# Side-chain replacements in a nanobody against a Sphingomonas glyoxalase

The target was glyoxalase from Sphingomonas sp. Leaf22.

Target sequence: MLSHVTVGVNDVEQARRFYGPILDVLGLKPRFADAAWAGWQPPAGDRPLFIVTRPFDGGEAAVGNGQMIALLADKRATVDRCHALAMQLGGTDAGQPGVRPHYHPDYYGAYFRDPDGNKLCVCCHLPE

Starting nanobody (numbered sequentially, not by an antibody scheme): EVQLVESGGGLVQAGGSLRLSCVASGIDVDINGLAWYRQPPGNERDWVATIYGGNLVYADSVKGRFTVSRDNAKNTLYLQMNSLEPEDTATYYCWDPLNGIWGQGTLVTVSS

Predicted structure:
Amino acid sequence: MLSHVTVGVNDVEQARRFYGPILDVLGLKPRFADAAWAGWQPPAGDRPLFIVTRPFDGGEAAVGNGQMIALLADKRATVDRCHALAMQLGGTDAGQPGVRPHYHPDYYGAYFRDPDGNKLCVCCHLPE
Amino acid sequence: EVQLVESGGGLVQAGGSLRLSCVASGIDVDINGLAWYRQPPGNERDWVATIYGGNLVYADSVKGRFTVSRDNAKNTLYLQMNSLEPEDTATYYCWDPLNGIWGQGTLVTVSS
């Protein structure tokens, strides 16, 4: 079980402007925010948290090769909305919303990078 | 299991100084990110300052007047408040965002 995930960012306020609307569509609620980090929690329950943070050592954030966080959506329209928001809010496309049958027949996912280059996925596994 | 206990609040004249303490248990203040918040009467809680590893950040309203420090041996976070103004009147809280734990708060009243 995940307690939390962290995404390294260099400007927390910029990251909040990017992630806030996207995570809101996914039903996550703000838990804390300041100039060093910001976190969102599930609509019910305490964990897991999604956290954007300056690195613990105070240095610059760097993207790890092969790192990606995939967030669950309840329906395909939510996947589309999150990707569209990511494009509007300064993200970079890393895979348009669509079915990817080699994963399984119902997989519908979209991929994007945040302004610091961190790769994200929003996906739905339910048939439609 | 995680506890935060604030102390050091009181009545102080404008221009004065006060040091608040937050004694932590169940976490290490040198590793865990902790913050000071304050709640002015009739208002929402406002962020004041955060210490998190090599990150030490302050709200614009307190920069240059407030200083956060810690004493790892006593597992205690401090807020040194200088040049206090009546607008600094609030209940001050210690906050552990990762565990979702607030202290009970300590009242600071700055008289004009």

All structures and binding outcomes were computed predictions, with no affinity measurements behind them.

1. Gly53His replaced a CDR2 glycine of the binder that grazed target Phe56. The mutant ranked far worse than the starting design. No reliable binding mode emerged, suggesting that this position lacked room for a side chain or needed glycine's backbone flexibility.

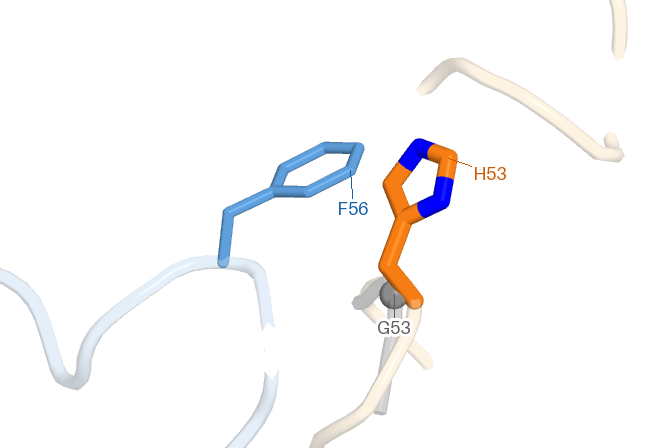
Gly53His beside target Phe56, with the old residue in gray, the new side chain in orange and the target in blue. These views use one predicted model apiece and draw its polar contacts as dashes; only those that persist from model to model count as bonds in the text.

2. Leu98Ile+Asn99Gly altered CDR3, where Leu98 rested against target His4 and hydrogen-bonded through its backbone to target Arg31 and Arg47, which Asn99 only brushed. The pair was expected to enhance affinity and became the working design. Ile98 kept the backbone bonds and packed against target Trp37 instead of His4, while Gly99 stayed peripheral. Better hydrophobic fit or a more flexible loop could have been responsible.

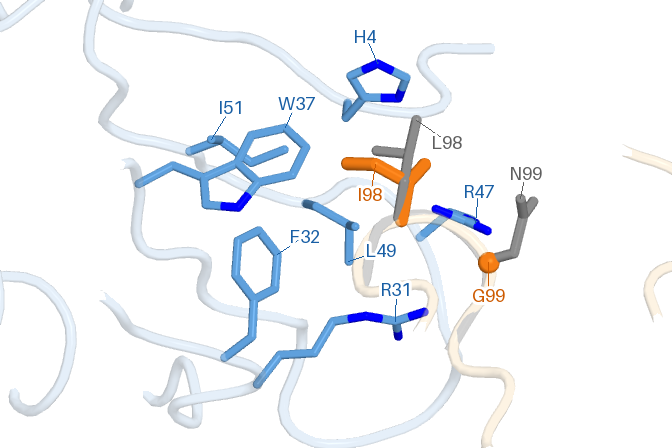
Leu98Ile+Asn99Gly with target His4, Arg31, Trp37 and Arg47.

3. Gly33Arg+Tyr52Phe changed a CDR1 glycine at the edge of target Trp37 and a CDR2 tyrosine lying against target Trp37 and Phe56. The result was a predicted loss. Arg33 packed against Trp37 and hydrogen-bonded to target Thr53, and binder Asn55 gained a bond to the Phe56 backbone, but Phe52 retained only Phe56. The added contacts may not have offset the separation of residue 52 from Trp37.

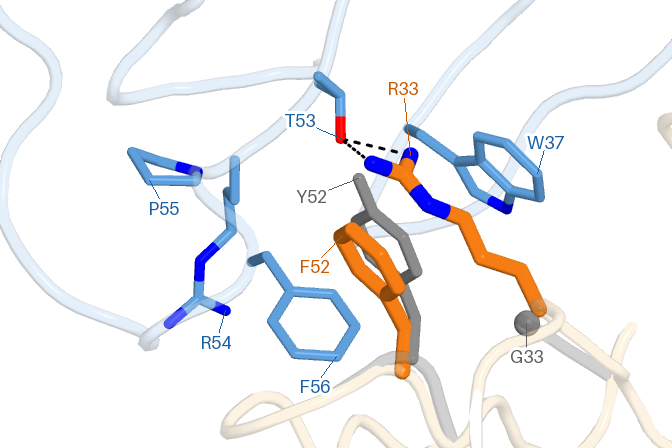
Gly33Arg+Tyr52Phe with target Trp37, Thr53 and Phe56.

4. Gly53Ser placed a small polar side chain at the glycine bordering target Phe56. It was predicted to be strongly deleterious, and the nanobody could not be placed with confidence. Since serine fared like histidine, a need for glycine's backbone geometry or very close clearance seemed likely.

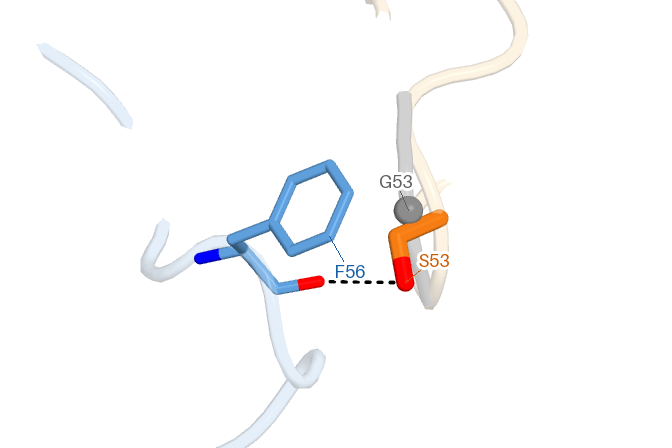
Gly53Ser beside target Phe56.

5. Tyr52His+Pro97Glu replaced the tyrosine contacting target Trp37 and Phe56, along with a CDR3 proline that lay against target Phe32 and Trp37 and bonded through its backbone to target Arg31. A large predicted loss followed, with no dependable model of the complex. A carboxylate facing aromatic rings was a plausible cause, although the histidine may have contributed.

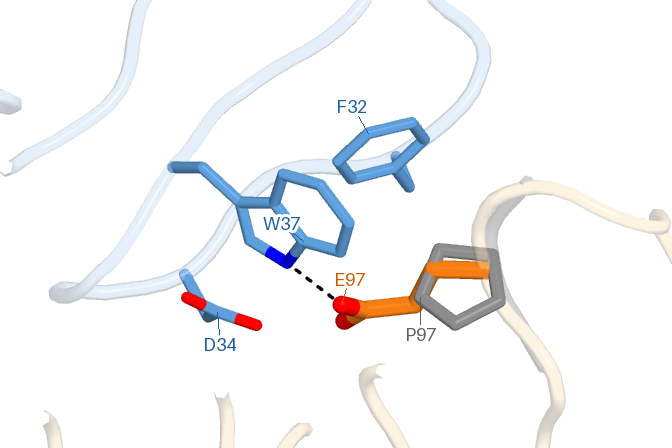
Pro97Glu with target Phe32, Asp34 and Trp37.

6. Asn55Lys changed a CDR2 residue that packed against target Arg54 and hydrogen-bonded to both it and the target Pro55 backbone. The replacement was expected to reduce affinity sharply. The binding mode became uncertain, perhaps because lysine could not reproduce the amide's bonds and brought positive charge near the arginine.

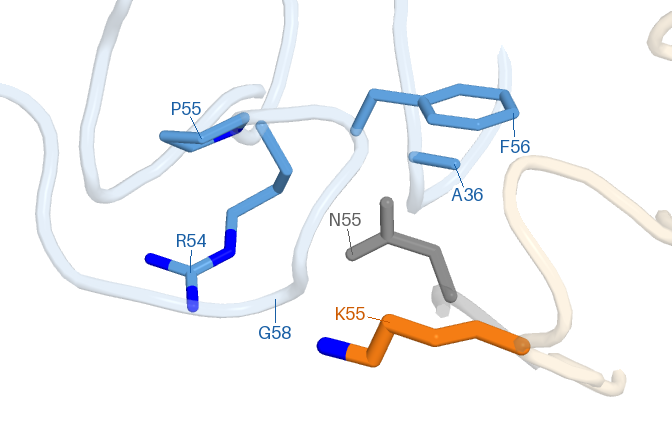
Asn55Lys with target Arg54, Pro55 and Phe56.

7. Gly33Pro+Tyr52Leu altered the glycine skirting target Trp37 and the tyrosine spanning target Trp37 and Phe56. It was predicted to be neutral and was not retained. Both new residues packed against Trp37, possibly compensating for the lost Phe56 contact.

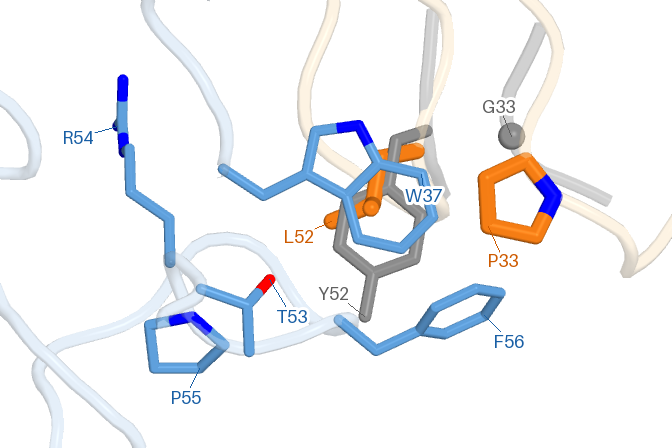
Gly33Pro+Tyr52Leu with target Trp37 and Phe56.

8. Ile31Pro+Gly54Met changed CDR1 Ile31, which lightly touched target Phe56, and CDR2 Gly54, which was hydrogen-bonded to Phe56 backbone to backbone. The mutant ranked about level with the working design and was set aside. Pro31 packed against Phe56, and Met54 kept the bond while reaching target Asp57. The contacts did not explain why this extra packing brought no advantage.

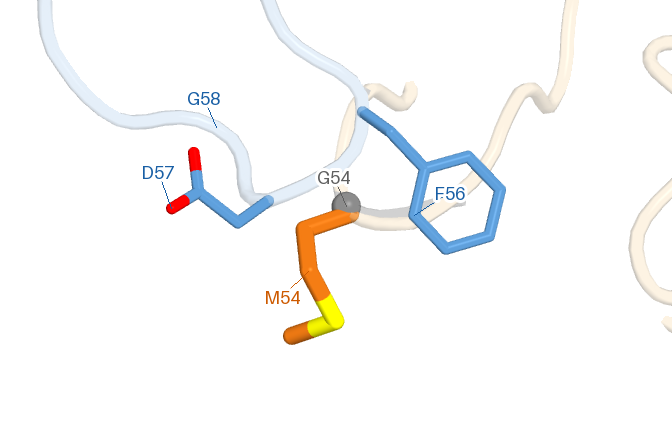
Gly54Met with target Phe56, Asp57 and Gly58.

9. Tyr52Arg alone replaced the ring resting on target Trp37 and Phe56. It was predicted to stabilize the complex and was carried forward. Arg52 preserved both contacts and added hydrogen bonds to target Thr53 and the target Arg54 backbone. Its aliphatic stem probably stood in for the ring while its guanidinium group reached polar partners.

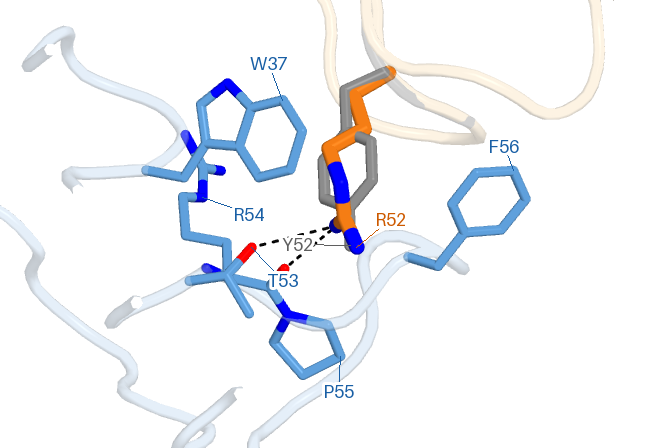
Tyr52Arg with target Trp37, Thr53, Arg54 and Phe56.

10. Arg52Leu+Gly54Phe exchanged that arginine, with its contacts to target Trp37, Thr53, Arg54 and Phe56, and the glycine bonded to the Phe56 backbone. This mutant ranked better and became the working design. Leu52 gave up the polar bonds and nestled against target Ala36 and Trp37, while Phe54 kept the backbone bond and packed against target Asp57. Packing apparently outweighed the lost bonds, but neither replacement could be credited alone, as similar contacts had appeared in neutral mutants.

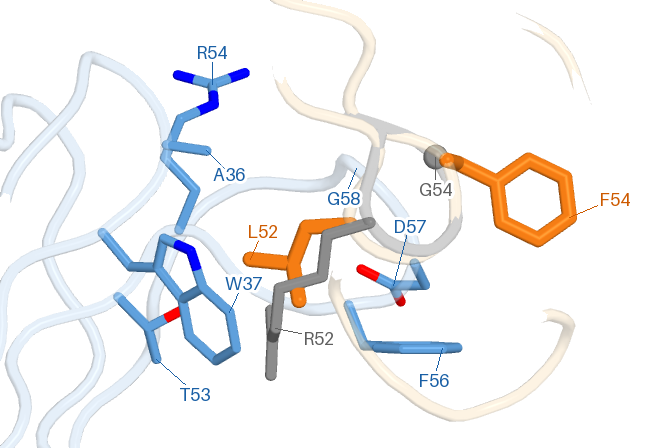
Arg52Leu+Gly54Phe with target Ala36, Trp37, Phe56 and Asp57.

11. Thr50Ala shortened a CDR2 residue that packed against and hydrogen-bonded to target Asp34. The predicted loss was large. Ala50 scarcely reached the aspartate, suggesting that threonine's hydroxyl and close fit were important beside this carboxylate.

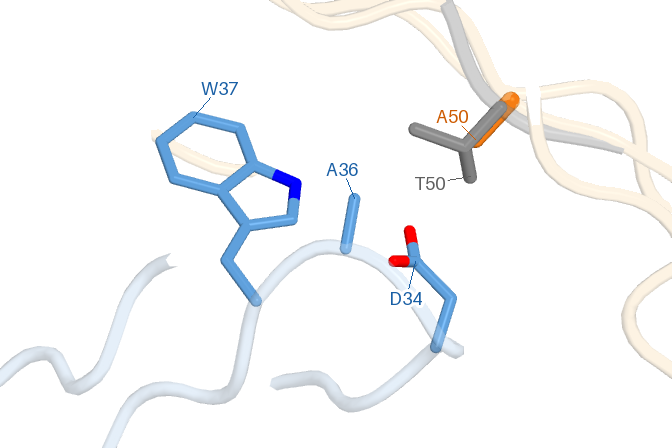
Thr50Ala with target Asp34, Ala36 and Trp37.

12. Val57Trp+Ile98Val enlarged a CDR2 valine lying on target Ala35 and Ala36 and trimmed Ile98, which by now touched target His4 as well as Trp37. The pair was predicted to destabilize the complex markedly. Both positions kept their contacts, and Trp57 also reached target Arg54. However, binder Leu52 lost Ala36, and binder Phe54 lost its bond to target Phe56 and its packing against target Asp57. The bulky indole may have displaced CDR2, though its effect was not isolated.

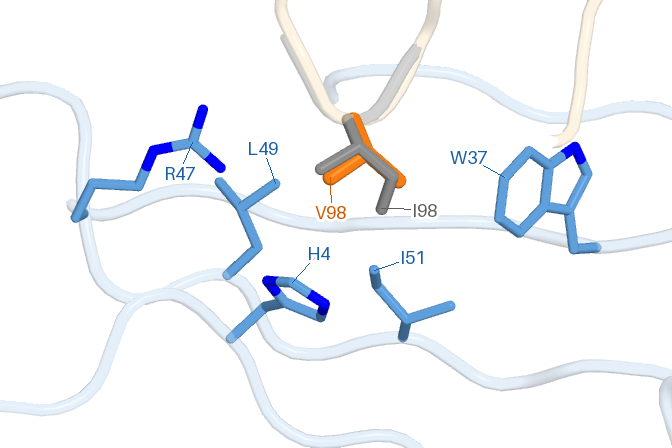
Ile98Val with target His4, Trp37 and Arg47.

13. Asn55His+Ile98Trp replaced the asparagine bonded to target Arg54 and Pro55 and the isoleucine against target His4 and Trp37. It ranked far worse, and no credible arrangement of the complex was obtained. Disrupted hydrogen bonding at position 55 or crowding at position 98 could have accounted for this.

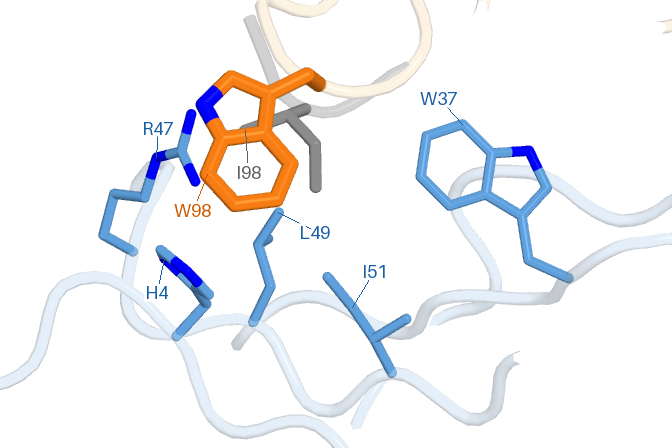
Ile98Trp with target His4, Trp37, Leu49 and Ile51.

14. Leu52Phe+Gly53Glu changed the leucine on target Ala36 and Trp37 and the glycine near target Phe56. Affinity was expected to fall steeply. The binding mode was unresolved, as with the earlier Gly53 replacements, so losing that glycine was probably sufficient, whatever Phe52 contributed.

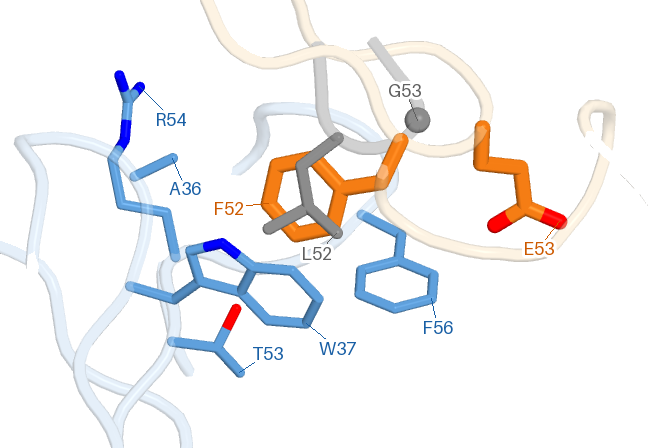
Leu52Phe+Gly53Glu with target Ala36, Trp37 and Phe56.

15. Pro97Phe put an aromatic ring in place of the proline against target Phe32 and Trp37. It was predicted to be highly deleterious and yielded no trustworthy placement. Hydrophobicity alone seemed insufficient here, pointing to proline's compact shape or backbone constraint.

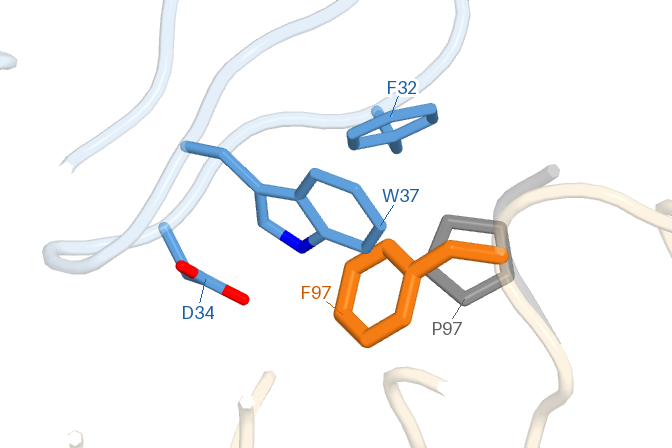
Pro97Phe with target Phe32, Asp34 and Trp37.

16. Gly33Ser+Pro97Val altered the glycine near target Trp37 and the proline contacting target Arg31, Phe32 and Trp37. The mutant ranked much worse. Ser33 packed against Trp37 and Val97 kept both aromatic contacts, but the backbones of binder residues 97 and 98 no longer bonded to Arg31. Proline may have held the loop in the shape those bonds required, although an effect of Ser33 was not excluded.

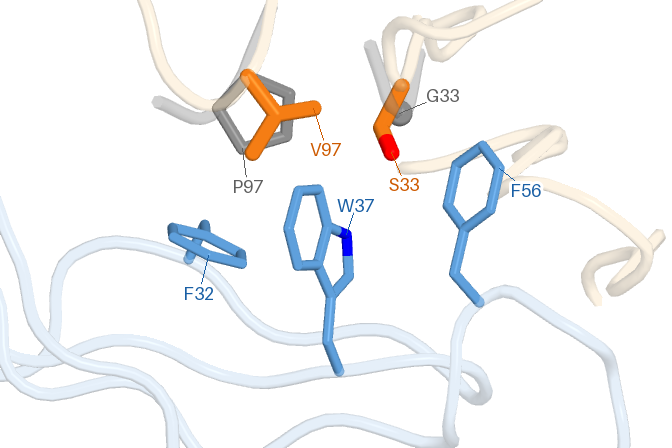
Gly33Ser+Pro97Val with target Phe32, Trp37 and Phe56.

17. Ile98Arg introduced a charge where isoleucine touched target His4 and Trp37 and bonded through its backbone to target Arg31 and Arg47. It was expected to reduce affinity. Arg98 kept all these contacts and added target Ile51, so the contacts alone did not explain the loss. Repulsion from the nearby target arginines was one possibility.

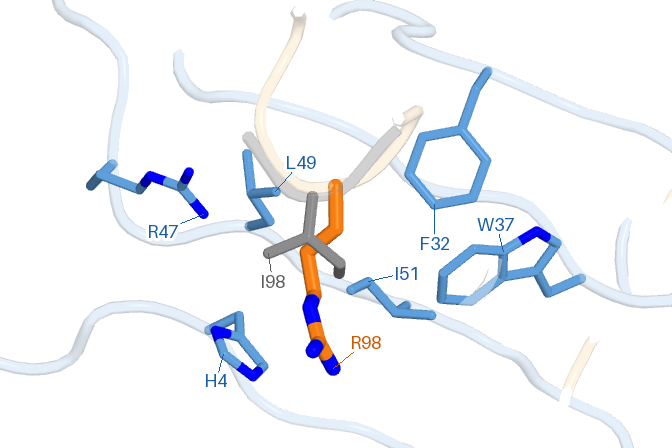
Ile98Arg with target His4, Trp37, Arg47 and Ile51.

18. Thr50Arg substituted a long, basic side chain for the threonine bonded to target Asp34. It was predicted to destabilize the complex severely, leaving no well-defined binding mode. Despite its complementary charge, arginine was probably too large for a site that suited a short hydrogen-bond donor.

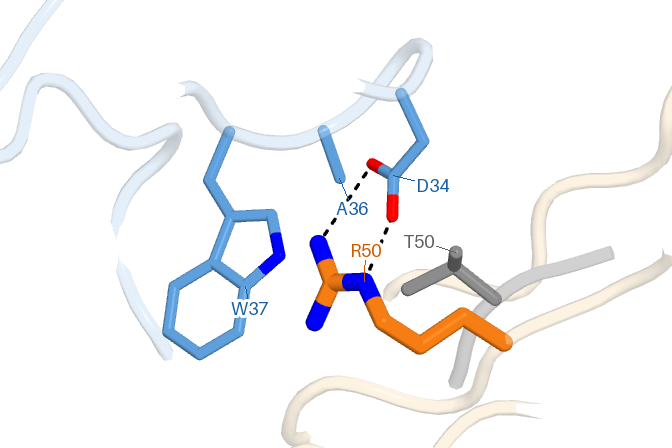
Thr50Arg with target Asp34, Ala36 and Trp37.

19. Ile98Pro+Gly100Ala changed the isoleucine on target His4 and Trp37 and a CDR3 glycine that grazed target Arg31. The outcome was a large predicted loss. Pro98 kept its backbone bonds and the Trp37 contact but traded His4 for target Phe32, while Ala100 remained marginal. Bonds from binder Pro97 to target Arg31 and from binder Asn55 to target Arg54 disappeared, suggesting that a stiffer CDR3 had shifted the wider interface.

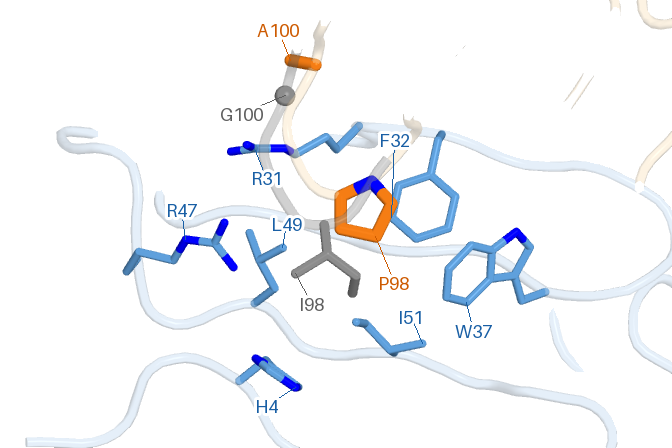
Ile98Pro+Gly100Ala with target His4, Arg31, Phe32 and Trp37.

The best design was mutant 10, carrying Tyr52Leu+Gly54Phe+Leu98Ile+Asn99Gly. It ranked far better than the starting nanobody, and its interface was predicted with moderate confidence.

Final sequence: EVQLVESGGGLVQAGGSLRLSCVASGIDVDINGLAWYRQPPGNERDWVATILGFNLVYADSVKGRFTVSRDNAKNTLYLQMNSLEPEDTATYYCWDPIGGIWGQGTLVTVSS

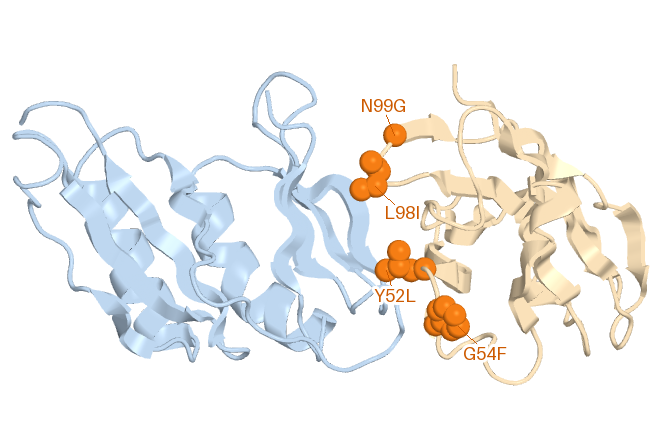
The final complex, with the target in pale blue, the binder in pale orange and side chains differing from the start as orange spheres.

Overall, the predictions favored compact hydrophobic packing around target Phe32 and Trp37, flanked by well-placed hydrogen bonds. In CDR3, this meant Pro97 and Ile98, followed by glycines, with the backbone presented to target Arg31 and Arg47. In CDR2, they favored short polar residues, Thr50 for target Asp34 and Asn55 for target Arg54 and Pro55, together with glycine at position 53. Position 52 accepted arginine or leucine against Trp37, and ranked best as leucine paired with Phe54. Binder Val57 and framework Trp47 covered target Asp34 to Ala36. The predictions disfavored every side chain tried at position 53, replacement of Thr50, Asn55 or Pro97, and arginine at position 98. Tryptophan at 57 or 98 and proline at 98 also looked unfavorable, though only in combined replacements.